Substitutions in an antibody Fv against a Bacillales ABC transporter ATP-binding protein

The target is an ABC transporter ATP-binding protein from Bacillales, or possibly one domain of it.

Target sequence: MVSFGNIPAERAAIESTYEGLCTVSEMKGVKDPVSGKTRQQPVIVFADEPCGLSQSTLPSATQTVTSDKVEYDAKLFISPDVTIKPGSRITVQQNGMEFKGEQTGKAFRYATHQEIKLKEILNA

Starting Fv, numbered sequentially along each chain: VH: QITLKESGPTLVKPTQTLTLTCTFSGFSLSGSGSHISWIRQPPGKALEWLASIIIKSMTRNNPSLKSRLTVTKDTSKNQVVLTMTNMDPVDTATYYCARRRGRPSRYGGFDIWGQGTLVTVSS VL: DIQMTQSPSSLSTSVGDRVTITCRASQDINDLLAWYQQKPGKAPKLLIYAATTLHSGVASRFSGSGSGTDFTFTISSLQPEDVATYFCQQRLTSPPTFGQGTKLEIK

Computed backbone of the complex, before any changes:
Amino acid sequence: MVSFGNIPAERAAIESTYEGLCTVSEMKGVKDPVSGKTRQQPVIVFADEPCGLSQSTLPSATQTVTSDKVEYDAKLFISPDVTIKPGSRITVQQNGMEFKGEQTGKAFRYATHQEIKLKEILNA
Amino acid sequence: QITLKESGPTLVKPTQTLTLTCTFSGFSLSGSGSHISWIRQPPGKALEWLASIIIKSMTRNNPSLKSRLTVTKDTSKNQVVLTMTNMDPVDTATYYCARRRGRPSRYGGFDIWGQGTLVTVSS
Amino acid sequence: DIQMTQSPSSLSTSVGDRVTITCRASQDINDLLAWYQQKPGKAPKLLIYAATTLHSGVASRFSGSGSGTDFTFTISSLQPEDVATYFCQQRLTSPPTFGQGTKLEIK
Repeated sequence: MVSFGNIPAERAAIESTYEGLCTVSEMKGVKDPVSGKTRQQPVIVFADEPCGLSQSTLPSATQTVTSDKVEYDAKLFISPDVTIKPGSRITVQQNGMEFKGEQTGKAFRYATHQEIKLKEILNA
Repeated sequence: QITLKESGPTLVKPTQTLTLTCTFSGFSLSGSGSHISWIRQPPGKALEWLASIIIKSMTRNNPSLKSRLTVTKDTSKNQVVLTMTNMDPVDTATYYCARRRGRPSRYGGFDIWGQGTLVTVSS
Repeated sequence: DIQMTQSPSSLSTSVGDRVTITCRASQDINDLLAWYQQKPGKAPKLLIYAATTLHSGVASRFSGSGSGTDFTFTISSLQPEDVATYFCQQRLTSPPTFGQGTKLEIK
């Protein structure tokens, strides 16, 4: 594979593969205007960010380190220009599907993109 | 040089379908670097966002109008097309296409606008 | 939908004066707010994005401040060419929504 020495061109090539849009929420204390009580709830911090979502498929024979056991259900590929805090909730729409997950672990940041591990949230 | 230009009919009868074309140059929709939106402005009133085409064929429509709106693109012609069904006199407005930069996506505003086209809906 | 409310709805002032326009969002939108200038018969022109960042080529007399729900747009010294309507716009969520505008005139 030929390596590109031009970061903007390499980034554009990766981004041309994105087929999803994500919405990111952070858990924040929000005061209920009726009751006056503060409770934790998801608050959107940005929406409709182009991304790629890849489902994790782990053959049992390929993971030998306990810390590397499957701790995520999908991996998100997204612009390096956005910041997604640990514990953020992420909703992805891709190819007619919707995936809801929570960021696990630390993002892997590269010059052209970042990779974020997601654990699926099975909500009501 | 980045440019956008709206084209289409200026007079439409009630119940007809409006089709507007935005022809753009100087940037590409093939990445996540730019997004095209349709925005209208009734005379003397606030701007109203209608729809956007963001990535690939993925679109977002204003929920108040979403059953009436379709946005498509033709990358070979550098065009984005808005179709709006069941036009009514209250839809009389100047219709704009506008570009929003996708990088950095969370901060971008509509930085390039077409000149707009007035569409009158009347018998 | 996130409602954007501007104040005042119109303003008449003199060349050289400081102009202040406010915009309030119905919910926290962080800093995802833009300001536009629109002259009669013309398309809007982006002035400020991310609440405080001047768009390329925009005069330094224009500025923006605020975050969360309360935002301010300022012209430090009004010029004759600044006669226009000014709009704020949130981009936290779809649909992006605009303020009703503030019409600025010179006495």

All structures and binding outcomes here are computer predictions, not measurements.

If the Fv takes on heavy-chain Ile54Phe and light-chain Leu92Val, its engagement with the target will likely be preserved. Phe54 rests against target Leu21 and Asp48 as isoleucine does, while the shorter Val92 keeps target Ile44 but loses Val45. Nearby heavy-chain residues add contacts without evident benefit, and the starting design remains the parent.

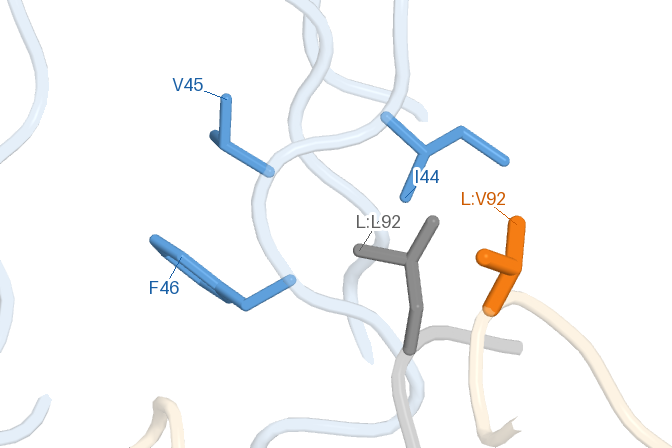
Light-chain Leu92Val beside target Ile44, Val45 and Phe46, with the old side chain gray, the new one orange and target residues blue. These views use one predicted model apiece and draw its polar contacts as dashes; the description keeps to bonds found in a majority of the models.

Predicted affinity after heavy-chain Gly102Pro and Arg106Val stands above that of the parent. In CDR-H3, Val106 retains the arginine's contact with target Phe46 and adds packing and a backbone hydrogen bond to target Glu49. Neither residue at position 102 holds a stable contact, although proline may stiffen the loop. Their contributions cannot be separated, and both substitutions are carried forward.

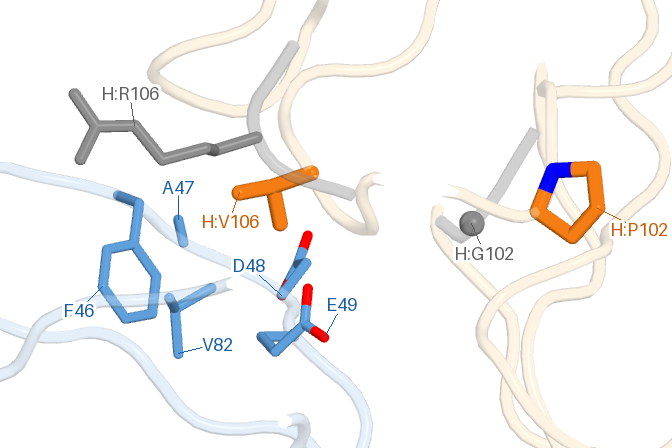
Heavy-chain Gly102Pro and Arg106Val with target Phe46, Asp48, Glu49 and Val82.

Combining heavy-chain Ser30Met and Pro104Ser greatly weakens predicted binding. Position 30 only grazes target Ser16 with either side chain. Pro104 lies against target Asp81, which Ser104 hardly reaches, and heavy-chain Ser105 and Val106 lose their hydrogen bonds to target Glu49. The proline ring may help hold these neighbours in place.

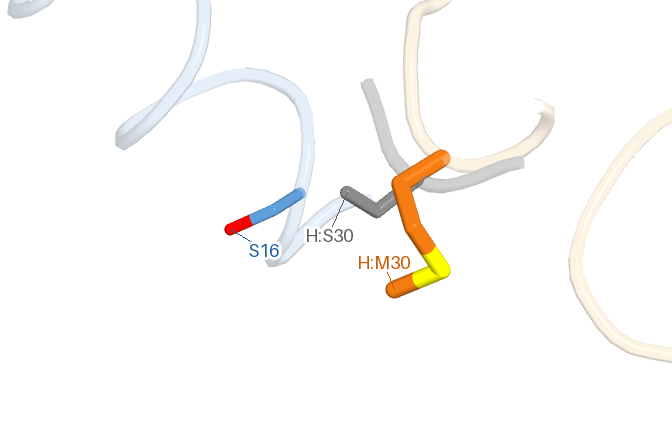
Heavy-chain Ser30Met beside target Ser16.

In terms of modelled binding, heavy-chain Ile54Phe with light-chain Leu32Glu makes the variant far inferior to the parent. Ile54 originally contacts target Leu21, and Leu32 target Phe46, but the variant cannot be placed reliably, so its contacts are unknown. Since Ile54Phe is tolerated in the earlier pairing, the charge introduced beside an aromatic ring is the likelier cause.

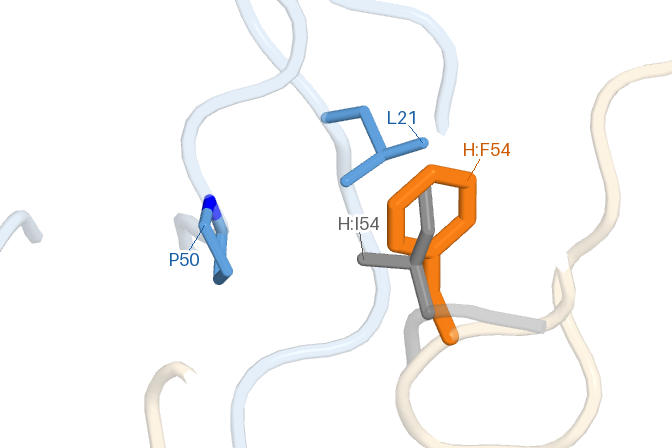
Heavy-chain Ile54Phe with target Leu21 and Pro50.

When it comes to heavy-chain Lys56Gly and light-chain Leu92Val, predicted binding stays about where it was. Glycine gives up the lysine's contact with target Glu19. Val92 keeps target Val45 and trades Ile44 for a hydrogen bond between its backbone and that of target Ala47, while heavy-chain Arg100 gains a salt bridge to target Glu49. Gains and losses may cancel, and the parent is retained.

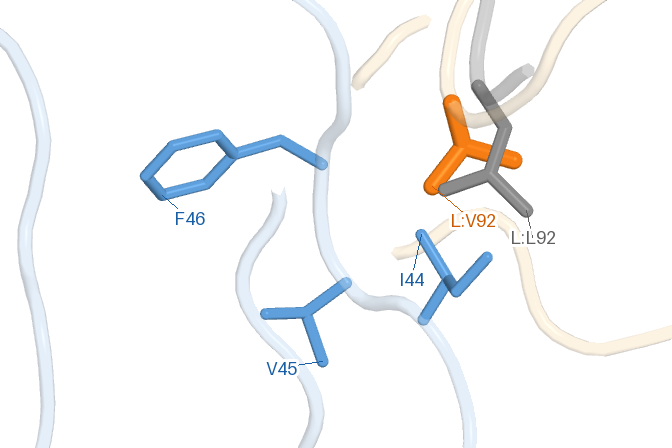
Light-chain Leu92Val with target Ile44, Val45 and Phe46.

If the Fv takes on heavy-chain Arg103Tyr and Pro104Ser, its engagement is expected to be severely impaired. Tyr103 lies against target Arg11 and Glu15, removing the arginine's like-charge encounter with the former but also its salt bridge to the latter. Ser104 lacks the proline's contact with target Asp81. Either loss could contribute.

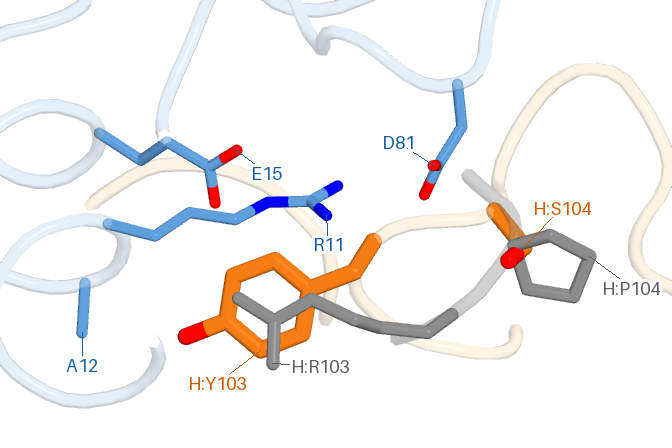
Heavy-chain Arg103Tyr and Pro104Ser with target Arg11, Glu15 and Asp81.

Computed affinity after heavy-chain Gly31Thr and Ser105Tyr stands below that of the parent. Ser105 hydrogen-bonds to target Glu49, Ser79 and Asp81, whereas tyrosine instead leans on target Pro50, perhaps because it is too large for that polar site. Thr31 loses only the glycine's marginal contact with target Glu15 and Ser16.

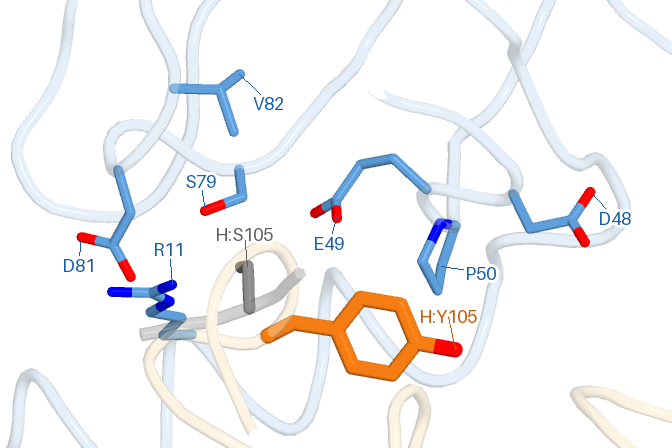
Heavy-chain Ser105Tyr with target Glu49, Pro50, Ser79 and Asp81.

Pairing heavy-chain Ser32Ala with light-chain Leu92Val strengthens predicted binding. The parent's Ser32 only brushes target Glu15, while alanine settles against both Glu15 and Tyr18, suggesting that a small nonpolar group suits this spot. Val92 keeps target Val45 and releases Ile44. Its presence in two neutral variants hints that alanine matters more, but neither substitution is tested alone. Both enter the new parent.

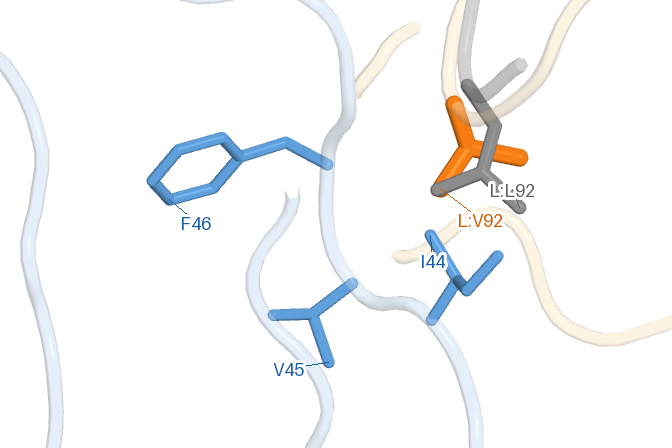
Light-chain Leu92Val beside target Ile44, Val45 and Phe46.

In terms of predicted binding, heavy-chain Gly31Leu and His35Arg leave the variant on par with the parent. Neither original residue contacts the target consistently. Leu31 just reaches target Ala12, and Arg35 hydrogen-bonds to the backbone of target Asp48. Heavy-chain Ser105 gains a backbone hydrogen bond to target Asp81, but heavy-chain Ile54 loses target Asp48, possibly offsetting the gains. Neither substitution is kept.

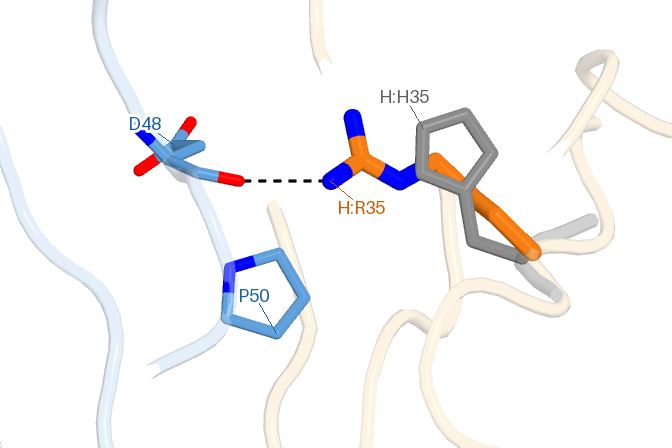
Heavy-chain His35Arg with target Asp48 and Pro50.

With heavy-chain Pro104Ser and Ser105Tyr, modelled binding gets much worse. Position 104 loses target Asp81, and position 105 exchanges hydrogen bonds to target Glu49 and Ser79 for packing against Glu49 and Pro50. The salt bridge from heavy-chain Arg103 to target Glu15 also disappears, suggesting a disturbance that spreads along CDR-H3.

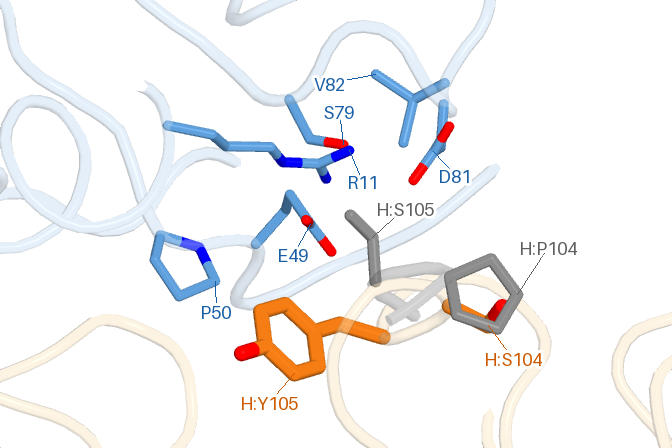
Heavy-chain Pro104Ser and Ser105Tyr with target Glu49, Pro50, Ser79 and Asp81.

If the Fv takes on heavy-chain His35Arg and light-chain Leu32Glu, its engagement is predicted to be greatly impaired. Unlike histidine, Arg35 bonds to the backbone of target Asp48 and forms a salt bridge with target Glu49. However, Glu32 gives up the leucine's contact with target Phe46 and only skims Val45. The Fv shifts, and heavy-chain Ile55 leaves target Glu19, Gly20 and Leu21. The new polar bonds apparently cannot replace this packing.

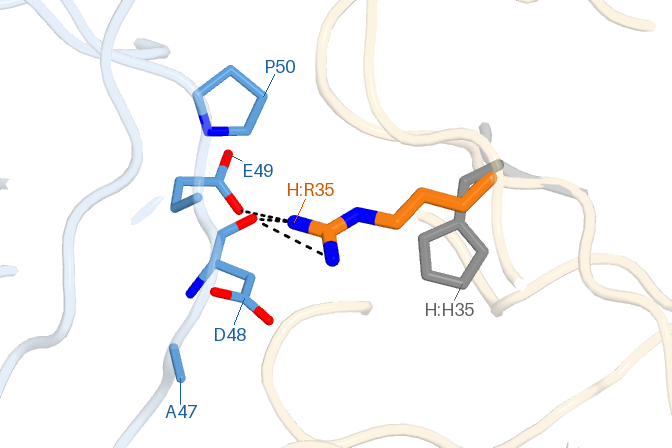
Heavy-chain His35Arg with target Ala47, Asp48, Glu49 and Pro50, the parent overlaid on the variant's pose.

Expected affinity after heavy-chain Ser105Tyr and light-chain Leu32Glu stands far below that of the parent. Tyr105 finds no lasting contact to replace the serine's bonds to target Glu49 and Ser79, and Glu32 again loses target Phe46. Heavy-chain Arg103 gains a salt bridge to target Glu49, but heavy-chain Val106 loses its backbone bond there. Once more, an added charge pair seems insufficient compensation.

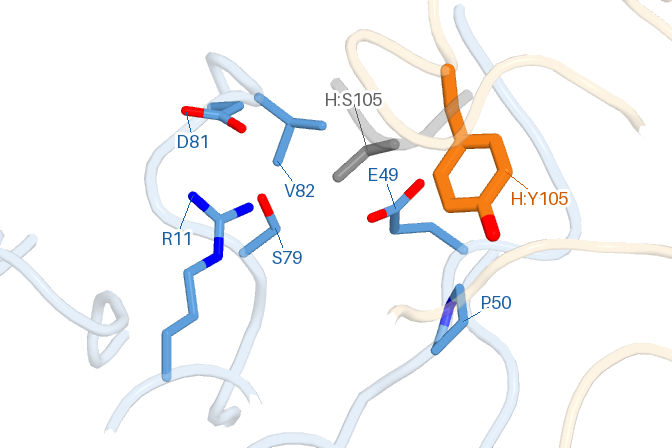
Heavy-chain Ser105Tyr with target Glu49, Pro50, Ser79 and Asp81.

Combining heavy-chain Ile55Thr and light-chain Val92Tyr sharply weakens computed binding. Ile55 spans target Glu19, Gly20, Leu21 and Pro50, whereas the smaller, more polar threonine keeps only Pro50. Tyr92 trades target Val45 for Ile44, hydrogen-bonding to its backbone. Elsewhere, heavy-chain Pro104 loses target Asp81 and light-chain Leu32 loses target Phe46. Reduced hydrophobic coverage, the tyrosine's bulk or both could be responsible.

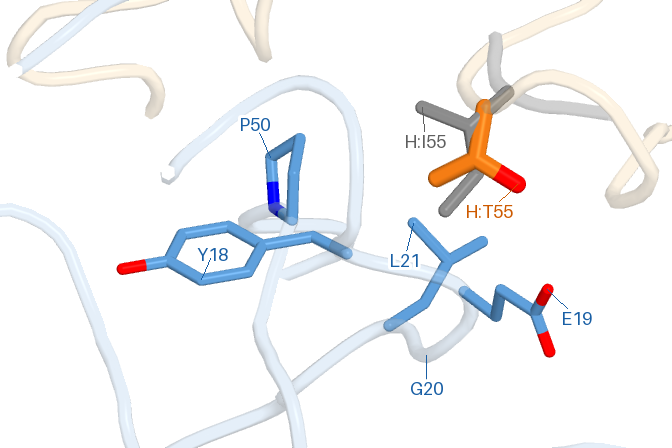
Heavy-chain Ile55Thr with target Glu19, Gly20, Leu21 and Pro50.

In terms of predicted binding, heavy-chain Tyr107Ile and light-chain Asp28Glu make the variant inferior to the parent. Isoleucine lacks the tyrosine's contact with target Val82. Glu28 preserves the negative charge but rests against target Val43 instead of forming the aspartate's salt bridge to target Lys28. Side-chain reach may matter at either position.

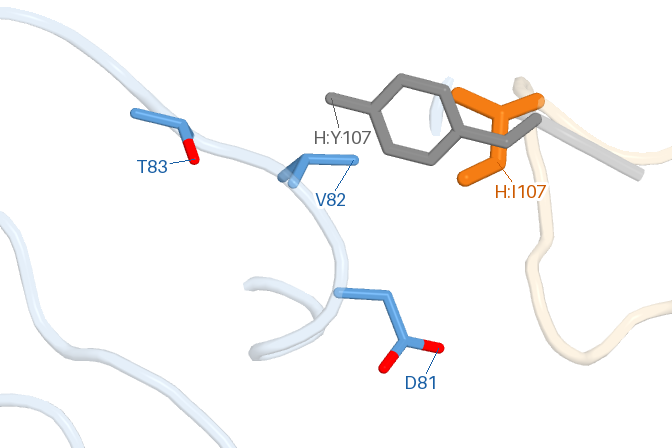
Heavy-chain Tyr107Ile with target Asp81, Val82 and Thr83.

The best design overall carries heavy-chain Ser32Ala, Gly102Pro and Arg106Val with light-chain Leu92Val. It is predicted to bind far better than the starting Fv, with moderate confidence in the modelled interface.

Final Fv: VH: QITLKESGPTLVKPTQTLTLTCTFSGFSLSGAGSHISWIRQPPGKALEWLASIIIKSMTRNNPSLKSRLTVTKDTSKNQVVLTMTNMDPVDTATYYCARRRPRPSVYGGFDIWGQGTLVTVSS VL: DIQMTQSPSSLSTSVGDRVTITCRASQDINDLLAWYQQKPGKAPKLLIYAATTLHSGVASRFSGSGSGTDFTFTISSLQPEDVATYFCQQRVTSPPTFGQGTKLEIK

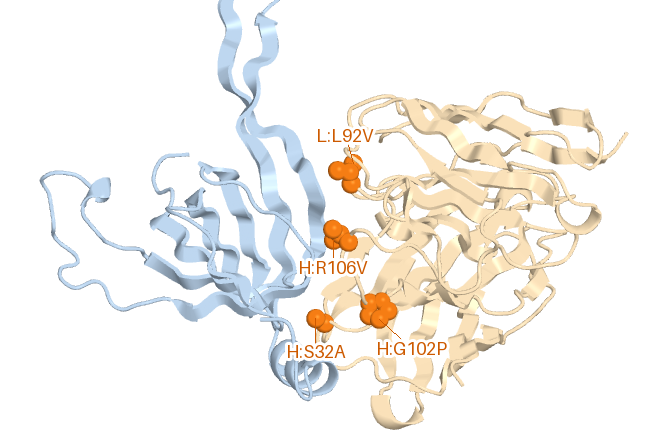
The final complex, with the target pale blue, the Fv pale orange and side chains that differ from the start as orange spheres.

The predictions favor a CDR-H3 that joins polar bonds to close packing. Heavy-chain Arg103 supplies a positive charge for target Glu15, Ser105 a small hydroxyl side chain for target Glu49 and Ser79, and Val106 a compact hydrophobe for target Phe46 plus a backbone bond to target Glu49. Heavy-chain Pro104 and Tyr107 place rings against target Asp81 and Val82, and heavy-chain Pro102 may steady the loop.

Around this loop, the favored side chains are mostly nonpolar: heavy-chain Ala32 at target Tyr18, heavy-chain Ile54, Ile55 and Met58 around target Leu21, and light-chain Leu32 and Val92 at target Phe46 and Val45. Heavy-chain Arg60 and light-chain Asp28 add salt bridges to target Asp48 and Lys28, while heavy-chain positions 31, 35, 54 and 56 tolerate some change. Although substitutions are only tested in pairs, the predictions argue most consistently against serine at heavy-chain 104, tyrosine at heavy-chain 105 and glutamate at light-chain 32.